User: Which surface does this 90-residue minibinder cover on YdhX, an uncharacterized ferredoxin-like protein from Escherichia coli O157:H7?

Target: NTRQEKEVRYAMIHDESRCNGCNICARACRKTNHAPAQGSRLSIAHIPVTDNDNETQYHFFRQSCQHCEDAPCIDVCPTGASWRDEQGIVRVEKSQCIGCSYCIGACPYQVRYLNPVTKVADKCDFCAESRLAKGFPPICVSACPEHALIFGREDSPEIQAWLQDNKYYQYQLPGAGKPHLYRRFGQHLIKKENV

Starting binder: MTIDELVKEYLNFINKPVEMEEHKKFLKKEIEKVLKDNPKKSKIEVLQAMLRRVFDILLFQGDEKSMEKLRKIQQKLLVEYLVEEYKKKQ

The two are predicted to dock like this:
């Protein structure tokens, strides 16, 4: 029983106003985390939006695990393979996962997949073992050339200052509790030849 | 239209050899039918309730291919509804 584990969480900020939809973060995530051909921990949705001048703009929306405080994926897991570690990261213990897919159905954000090679559930874990344990931020943060991703402890001065200085939103779906992905809204015009 | 009826309709639809956009159009149309009879519910609530039940049925049947298709459709449509809802609040 530590006095602060439930109060300390990591946060990921996606600044959509800086994101250009290049997918470099998603490709780096796939390489670093050995994603199978079918499956992804991180994707950037390209959502077309018509503006006031009837021009098509794109909203680039990051899709990844929200590390929810009341995680339904943990609640439905029959073996305890889905759990929250002491730093608030929702984890999948591969040796305990039986591949039942209950967590995939239960996730309101649909950001888990069944890895067909390992036969276990997979999702973003903030690169806990491959990066954080070694003193590096998640690979997506390091890879973004536009610096659209910011990662850190939610209670850190940097994260708190960003949240105070910027208009942001979170997207909390019913039944999952507080998400730990913060977003600044942005839309971008993309030229036809680059689409 | 009830959510149970929506579940039944989509279970009949999900195996059709059609493009992802046609799946989304089908779901959008059917969800609107449910909303007409349930005006206090949101598009997101209806979508989530339907997809959870369809997924559970497909899981019981062991239909992994359809479960993966359902997950992709849900992910795409959910994001569209999220963005729509956010823009309305602006």
């Amino acid at each position: 029983n530590t006095r602060q584990e439930k109060e300390v969480r990591y946060a990921m900020i996606h600044d959509e106003s800086r994101c250009n939809g290049c997918n470099i973060c998603a490709r780096a995530c796939r390489k670093t985390n050995h994603a199978p051909a079918q499956g992804s921990r991180l994707s950037i949705a390209h959502i077309p939006v018509t503006d006031n001048d009837n021009e098509t703009q794109y909203h680039f929306f990051r899709q990844s695990c929200q590390h929810c405080e009341d995680a339904p994926c943990i609640d439905v897991c029959p073996t305890g393979a889905s759990w929250r570690d002491e730093q608030g990261i929702v984890r999948v213990e591969k040796s305990q996962c039986i591949g039942c897919s209950y967590c995939i159905g239960a996730c309101p954000y649909q950001v888990r997949y069944l890895n067909p090679v390992t036969k276990v559930a997979d999702k973003c874990d903030f690169c806990a073992e491959s990066r954080l344990a070694k003193g590096f931020p998640p690979i997506c943060v390091s890879a973004c050339p536009e610096h659209a991703l910011i990662f850190g402890r939610e209670d850190s001065p940097e994260i708190q200052a960003w949240l105070q200085d910027n208009k942001y939103y979170q997207y909390q779906l019913p039944g999952a509790g507080k998400p730990h992905l913060y977003r600044r809204f942005g839309q971008h015009l993309i030229k036809k030849e680059n689409v | 239209m009830t959510i149970d009826e929506l579940v039944k309709e989509y279970l009949n639809f999900i195996n059709k050899p059609v493009e992802m956009e046609e799946h989304k159009k089908f779901l959008k149309k059917e969800i609107e039918k449910v909303l007409k009879d349930n005006p206090k519910k949101s598009k997101i609530e209806v979508l989530q309730a339907m997809l959870r039940r369809v997924f559970d049925i497909l899981l019981f049947q062991g239909d992994e291919k359809s479960m993966e298709k359902l997950r992709k459709i849900q992910q795409k449509l959910l994001v569209e509804y999220l963005v729509e809802e956010y823009k309305k609040k602006q």

Advisor: Binder helix 4 lies across target strands bearing Ile47, Phe61 and Gln63, and loops bearing Gln110 and Tyr171. Helix 3 covers the target's Ser101 to Gly105 stretch. All structures and binding effects here are predicted, not measured.

User: How does p.Gln75Lys fare? Binder Gln75 touches target Gln63 and hydrogen-bonds to the target backbone at Gln110.

Advisor: The modelled interface is about as good, so the baseline, meaning the best design so far, stays. Lysine trades the Gln110 bond for one to target Ser43, perhaps an even exchange.

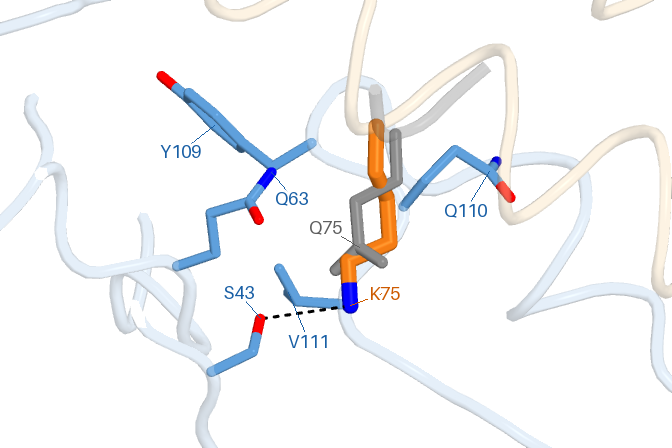
The p.Gln75Lys swap, old side chain gray and new orange, with target Ser43, Gln63 and Gln110 in blue. The close-ups each come from a single predicted structure, whose polar contacts are dashed; the discussion ignores those that don't recur across predictions.

User: And p.Val79Thr? Valine rests against target Ile47, Phe61 and Gln63.

Advisor: The calculation disfavors it. Threonine keeps the first two contacts and hydrogen-bonds to Gln63, but its hydroxyl probably suits this largely nonpolar patch poorly.

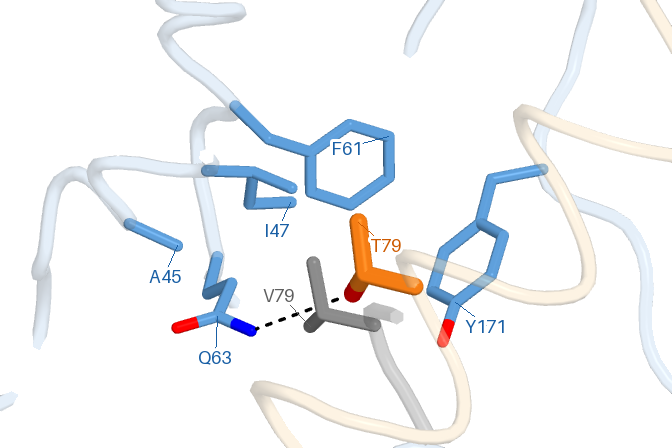
Binder p.Val79Thr beside target Ile47, Phe61 and Gln63.

User: What about p.Val79Trp, against that same patch?

Advisor: It is expected to hurt. No reliable placement emerges, so crowding by the large ring is only a guess.

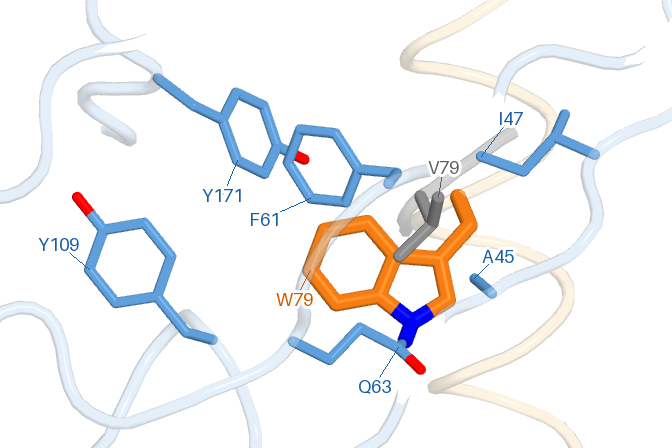
Binder p.Val79Trp with target Ile47, Phe61 and Tyr171.

User: Binder Leu78 touches target Leu173. What does p.Leu78Ile do?

Advisor: The modelled interface deteriorates. Isoleucine only grazes target Pro108 and Leu173, suggesting that branching nearer the backbone shortens its useful reach.

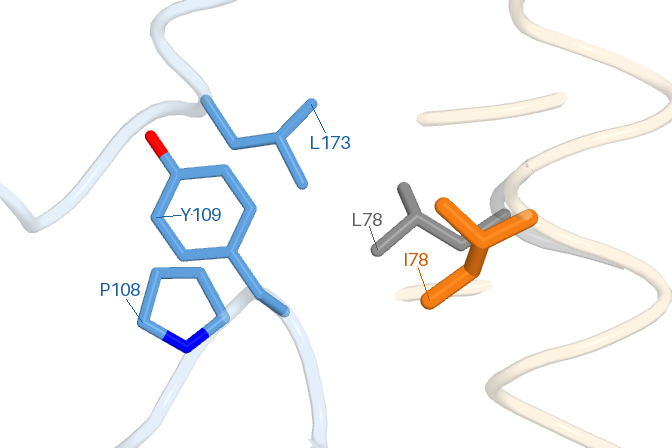
Binder p.Leu78Ile near target Pro108, Tyr109 and Leu173.

User: And p.Gln74Gly, where glutamine leans on target Gln110?

Advisor: This mutant is strongly favored by the calculation and becomes the baseline. Glycine hardly meets Gln110, but binder Arg71 gains a hydrogen bond to that residue's backbone. Removing the side chain may let the target loop settle against the helix.

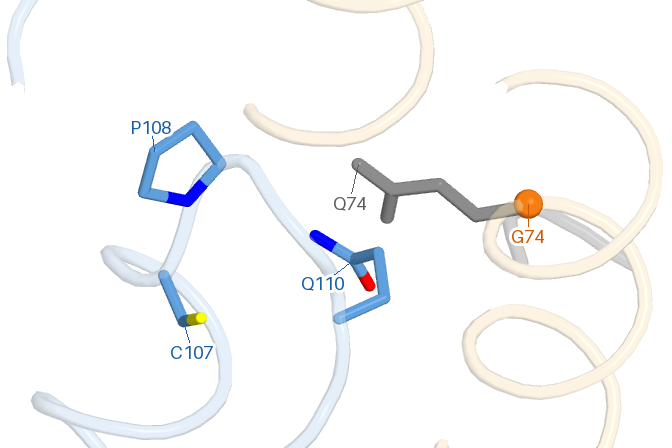
Binder p.Gln74Gly beside target Cys107, Pro108 and Gln110.

User: What about p.Leu82Met? Leucine contacts target Phe61 and Tyr171.

Advisor: It is expected to enhance affinity and is carried forward. Methionine keeps both partners and adds target Tyr169, while binder Gln48 engages target Pro174. A flexible chain may fit better among these rings.

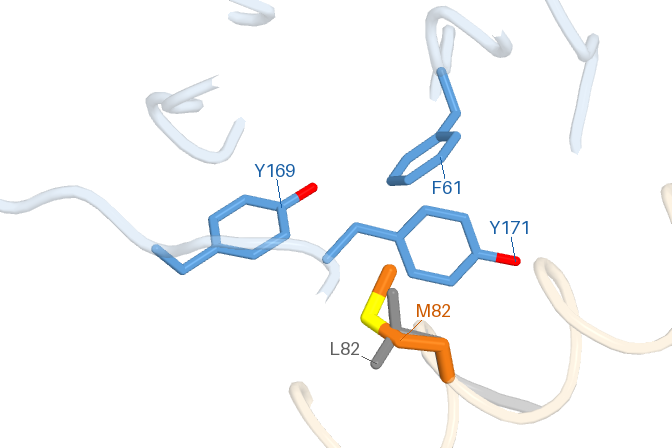
Binder p.Leu82Met among target Phe61, Tyr169 and Tyr171.

User: Binder Val79 now touches target Ile47, Phe61, Gln63 and Tyr171. How does p.Val79Tyr compare?

Advisor: It is far inferior by the score. Tyrosine hydrogen-bonds to target His59, but loses Gln63, and binder Met82 loses target Phe61. The ring probably disturbs neighboring packing more than new bonds can repay.

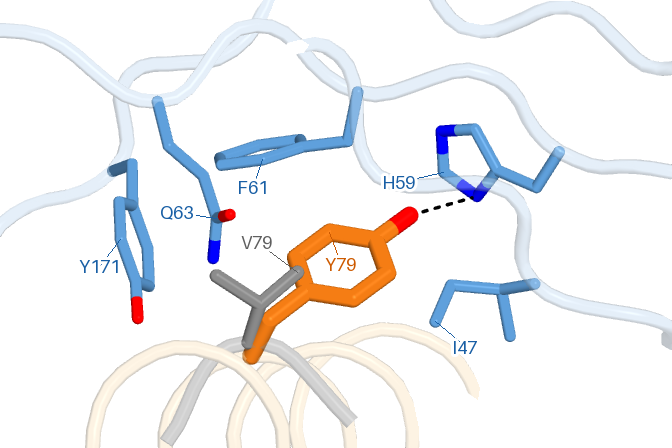
Binder p.Val79Tyr with target His59, Phe61 and Tyr171.

User: And p.Val79Ile, starting from those same contacts?

Advisor: The calculation is indifferent, and valine stays. Isoleucine touches target Ala45 instead of Ile47, so one extra nonpolar carbon seems tolerable.

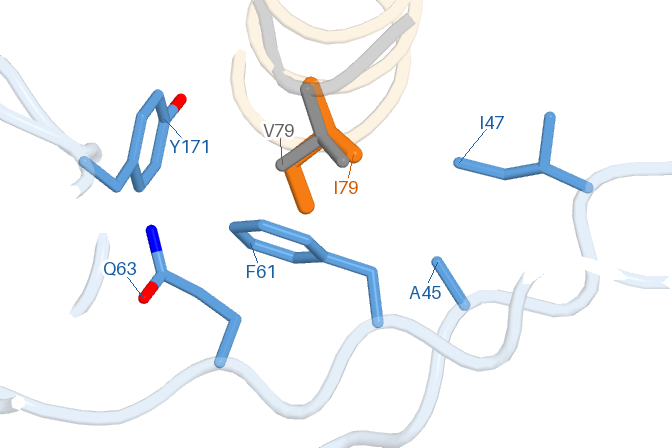
Binder p.Val79Ile near target Ala45, Ile47 and Phe61.

User: What of p.Lys76Val? Lysine just brushes target Gln63.

Advisor: Predicted affinity holds steady, as does the baseline. Valine brushes Gln63 too, suggesting a peripheral position.

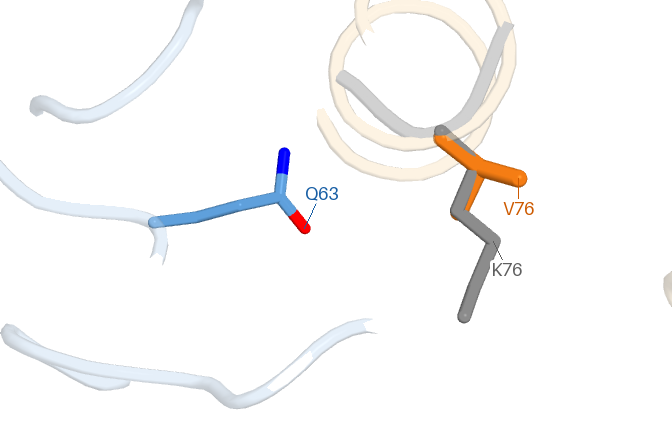
Binder p.Lys76Val beside target Gln63.

User: Binder Val83 sits against target His59. What does p.Val83Ser do?

Advisor: It is expected neither to help nor to hurt, and is not kept. Serine hydrogen-bonds to His59 and touches target Ile47, plausibly making up for its smaller nonpolar surface.

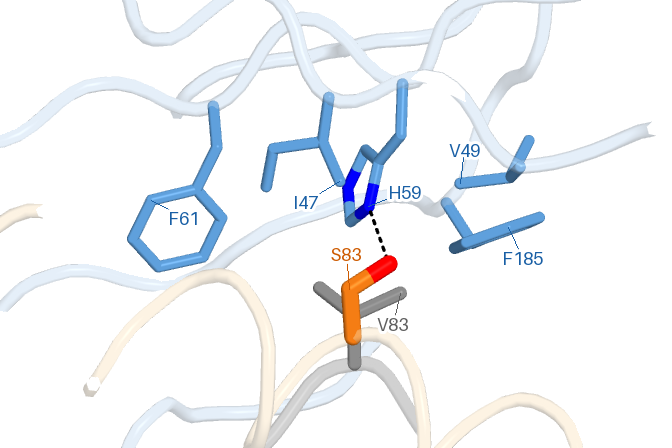
Binder p.Val83Ser with target Ile47 and His59.

User: How about p.Gln48Leu + p.Val79Ala? Glutamine touches target Pro174 and bonds to its backbone; valine meets target Ile47, Phe61, Gln63 and Tyr171.

Advisor: The modelled interface improves, and both swaps enter the baseline. Leucine gives up the hydrogen bond but spans target Pro108, Leu173 and Pro174, while alanine retains Ile47 and Phe61. Broader hydrophobic contact or relieved crowding could be responsible, but neither swap can be credited alone.

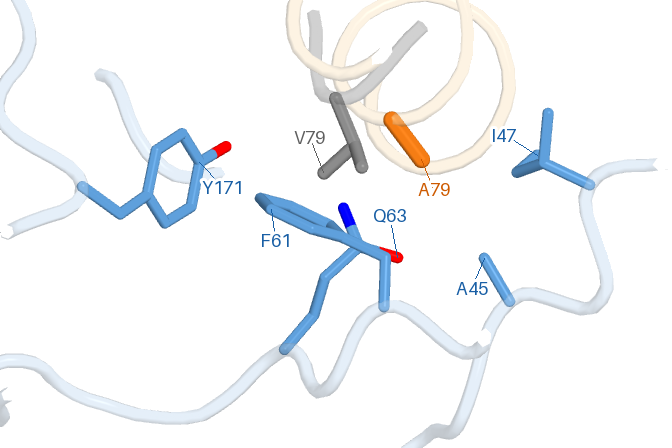
Binder p.Val79Ala near target Ile47, Phe61 and Gln63.

User: Binder Met82 now contacts target Tyr171 and Leu173. What happens with p.Met82Leu?

Advisor: The two are about level by the score, so methionine remains. Leucine meets target Phe61 and Tyr171, and its backbone bonds to the latter. Methionine's earlier advantage apparently depends on its surroundings.

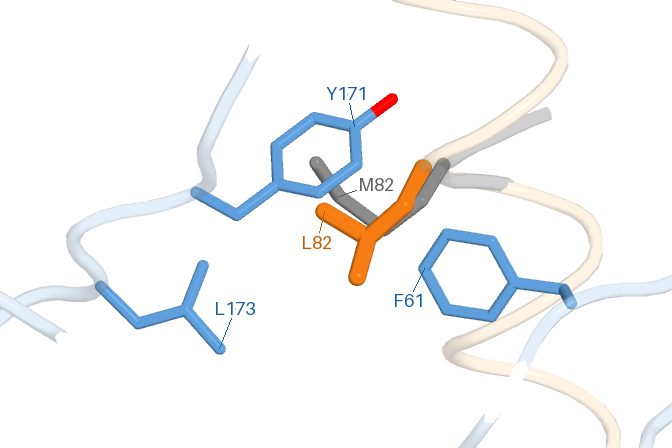
Binder p.Met82Leu among target Phe61, Tyr171 and Leu173.

User: And p.Gly74Asn, where glycine skims target Gln110?

Advisor: It is expected to reduce affinity sharply. Asparagine also scarcely touches Gln110, while binder helix 3 shifts its contacts, with Leu48 losing target Leu173. The local contacts explain little, though a lack of room would fit both asparagine and the original glutamine.

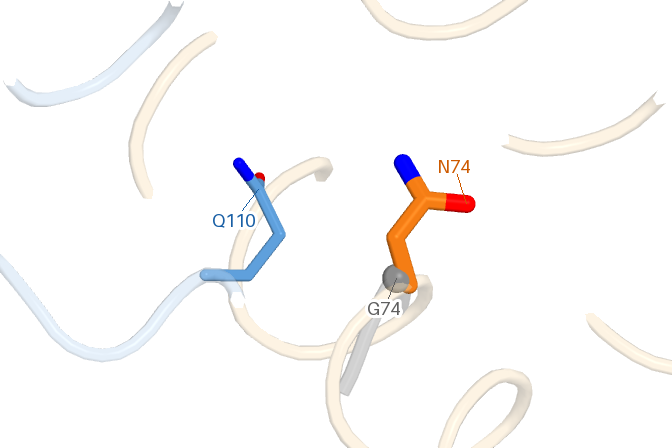
Binder p.Gly74Asn beside target Gln110.

User: What about p.Glu68Lys? Glutamate lightly touches target Gly39 and Tyr113.

Advisor: The calculation shows no real preference, leaving the baseline unchanged. Lysine hydrogen-bonds to target Gln38, possibly gaining little because water competes for such bonds.

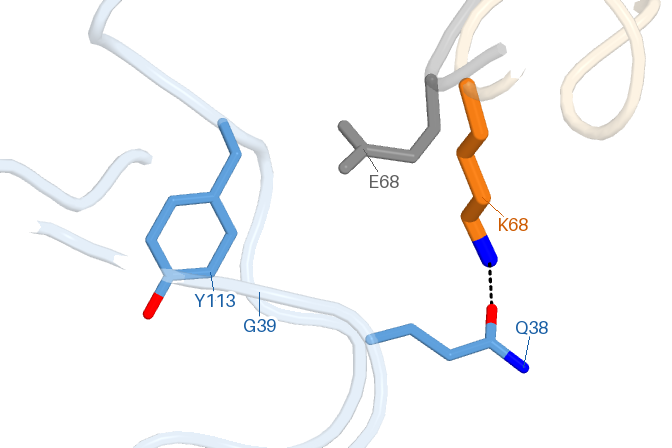
Binder p.Glu68Lys near target Gln38, Gly39 and Tyr113.

User: Binder Phe55 covers target Ser101, Ile104 and Gly105. How does p.Phe55Asn fare?

Advisor: This mutant is inferior by the score. Asparagine reaches only Gly105; a small polar group probably cannot replace a broad ring lying on the target helix.

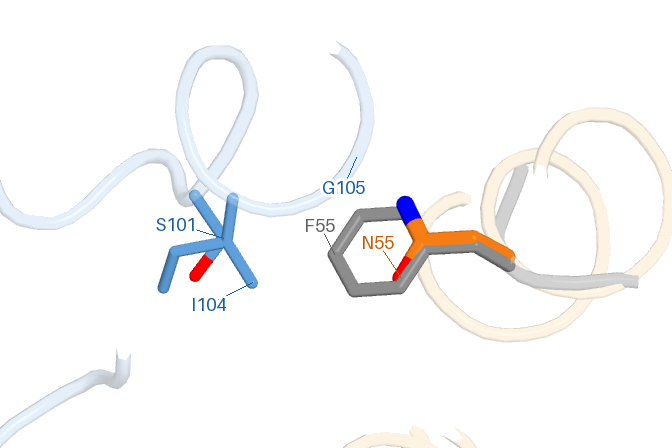
Binder p.Phe55Asn with target Ser101, Ile104 and Gly105.

User: And p.Glu64Ile + p.Gln75Lys? Glutamate grazes target Leu114 and Lys119, while glutamine bonds with target Gln63 and Gln110.

Advisor: Expected affinity is essentially unchanged, and neither is kept. Isoleucine finds no lasting partner, and lysine again exchanges the Gln110 bond for one to target Ser43, consistent with an even trade.

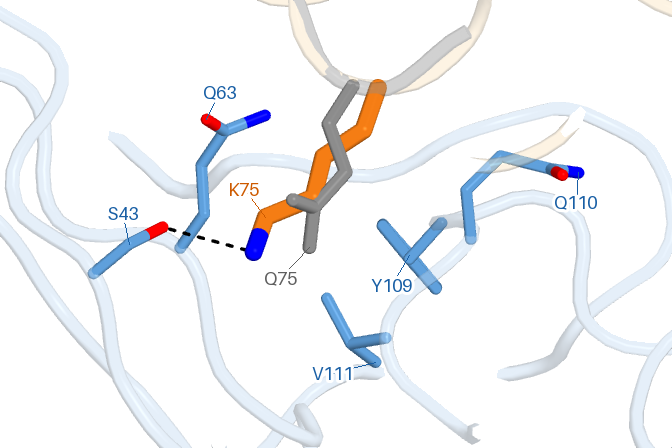
Binder p.Gln75Lys beside target Ser43, Gln63 and Gln110.

User: What does p.Val83Lys do? Valine now touches target Ile47, His59 and Phe61.

Advisor: The swap is disfavored by the calculation. Lysine keeps only Ile47. Since serine is tolerated on an earlier baseline, length or charge is a likelier cause than polarity alone.

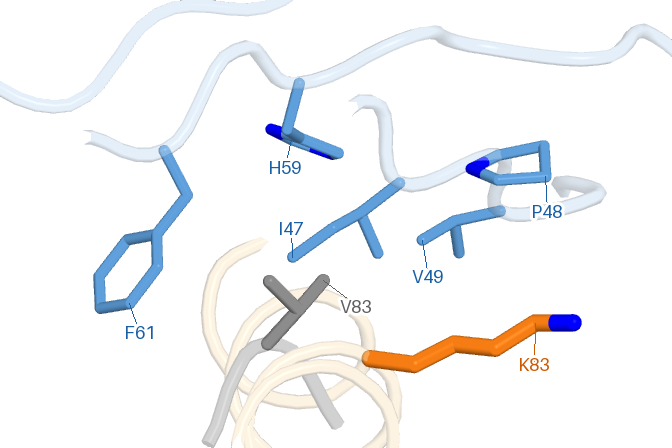
Binder p.Val83Lys near target Ile47, His59 and Phe61.

User: Which design comes out best overall?

Advisor: The mutant carrying p.Gln48Leu + p.Gln74Gly + p.Val79Ala + p.Leu82Met is far superior to the start by the score, with a confidently predicted interface.

Its sequence: MTIDELVKEYLNFINKPVEMEEHKKFLKKEIEKVLKDNPKKSKIEVLLAMLRRVFDILLFQGDEKSMEKLRKIGQKLLAEYMVEEYKKKQ

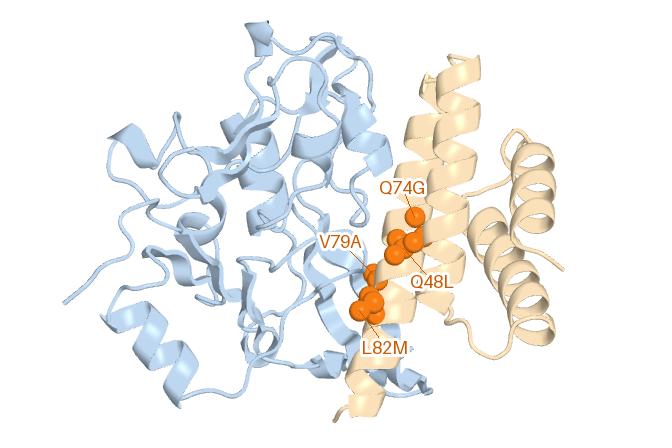
The whole final complex, target pale blue and binder pale orange, with side chains that differ from the start as orange spheres.

User: What does this target want from a binder?

Advisor: The predictions favor close, largely nonpolar packing from two helices. On binder helix 4, that means glycine at 74 opposite target Gln110, leucine at 78 reaching target Leu173, and a compact aliphatic residue at 79 against target Ile47 and Phe61. Methionine or leucine suits 82, beside target Tyr171, and a small residue suits 83, by target His59.

On helix 3, they favor Phe55 over target Ile104 and Gly105 and, at least alongside Ala79, Leu48 against target Pro108, Leu173 and Pro174. Binder Arg71 bonds to the target backbone at Gln110 and Arg112, and binder Tyr86 meets target Phe61, Tyr169 and Phe185, though no swap tests either. Binder position 75 supplies a hydrogen bond with glutamine or lysine.

The calculation disfavors amide side chains at binder positions 55 and 74, isoleucine at 78, threonine or large rings at 79, and lysine at 83. An added hydrogen bond is not by itself enough to improve the modelled interface.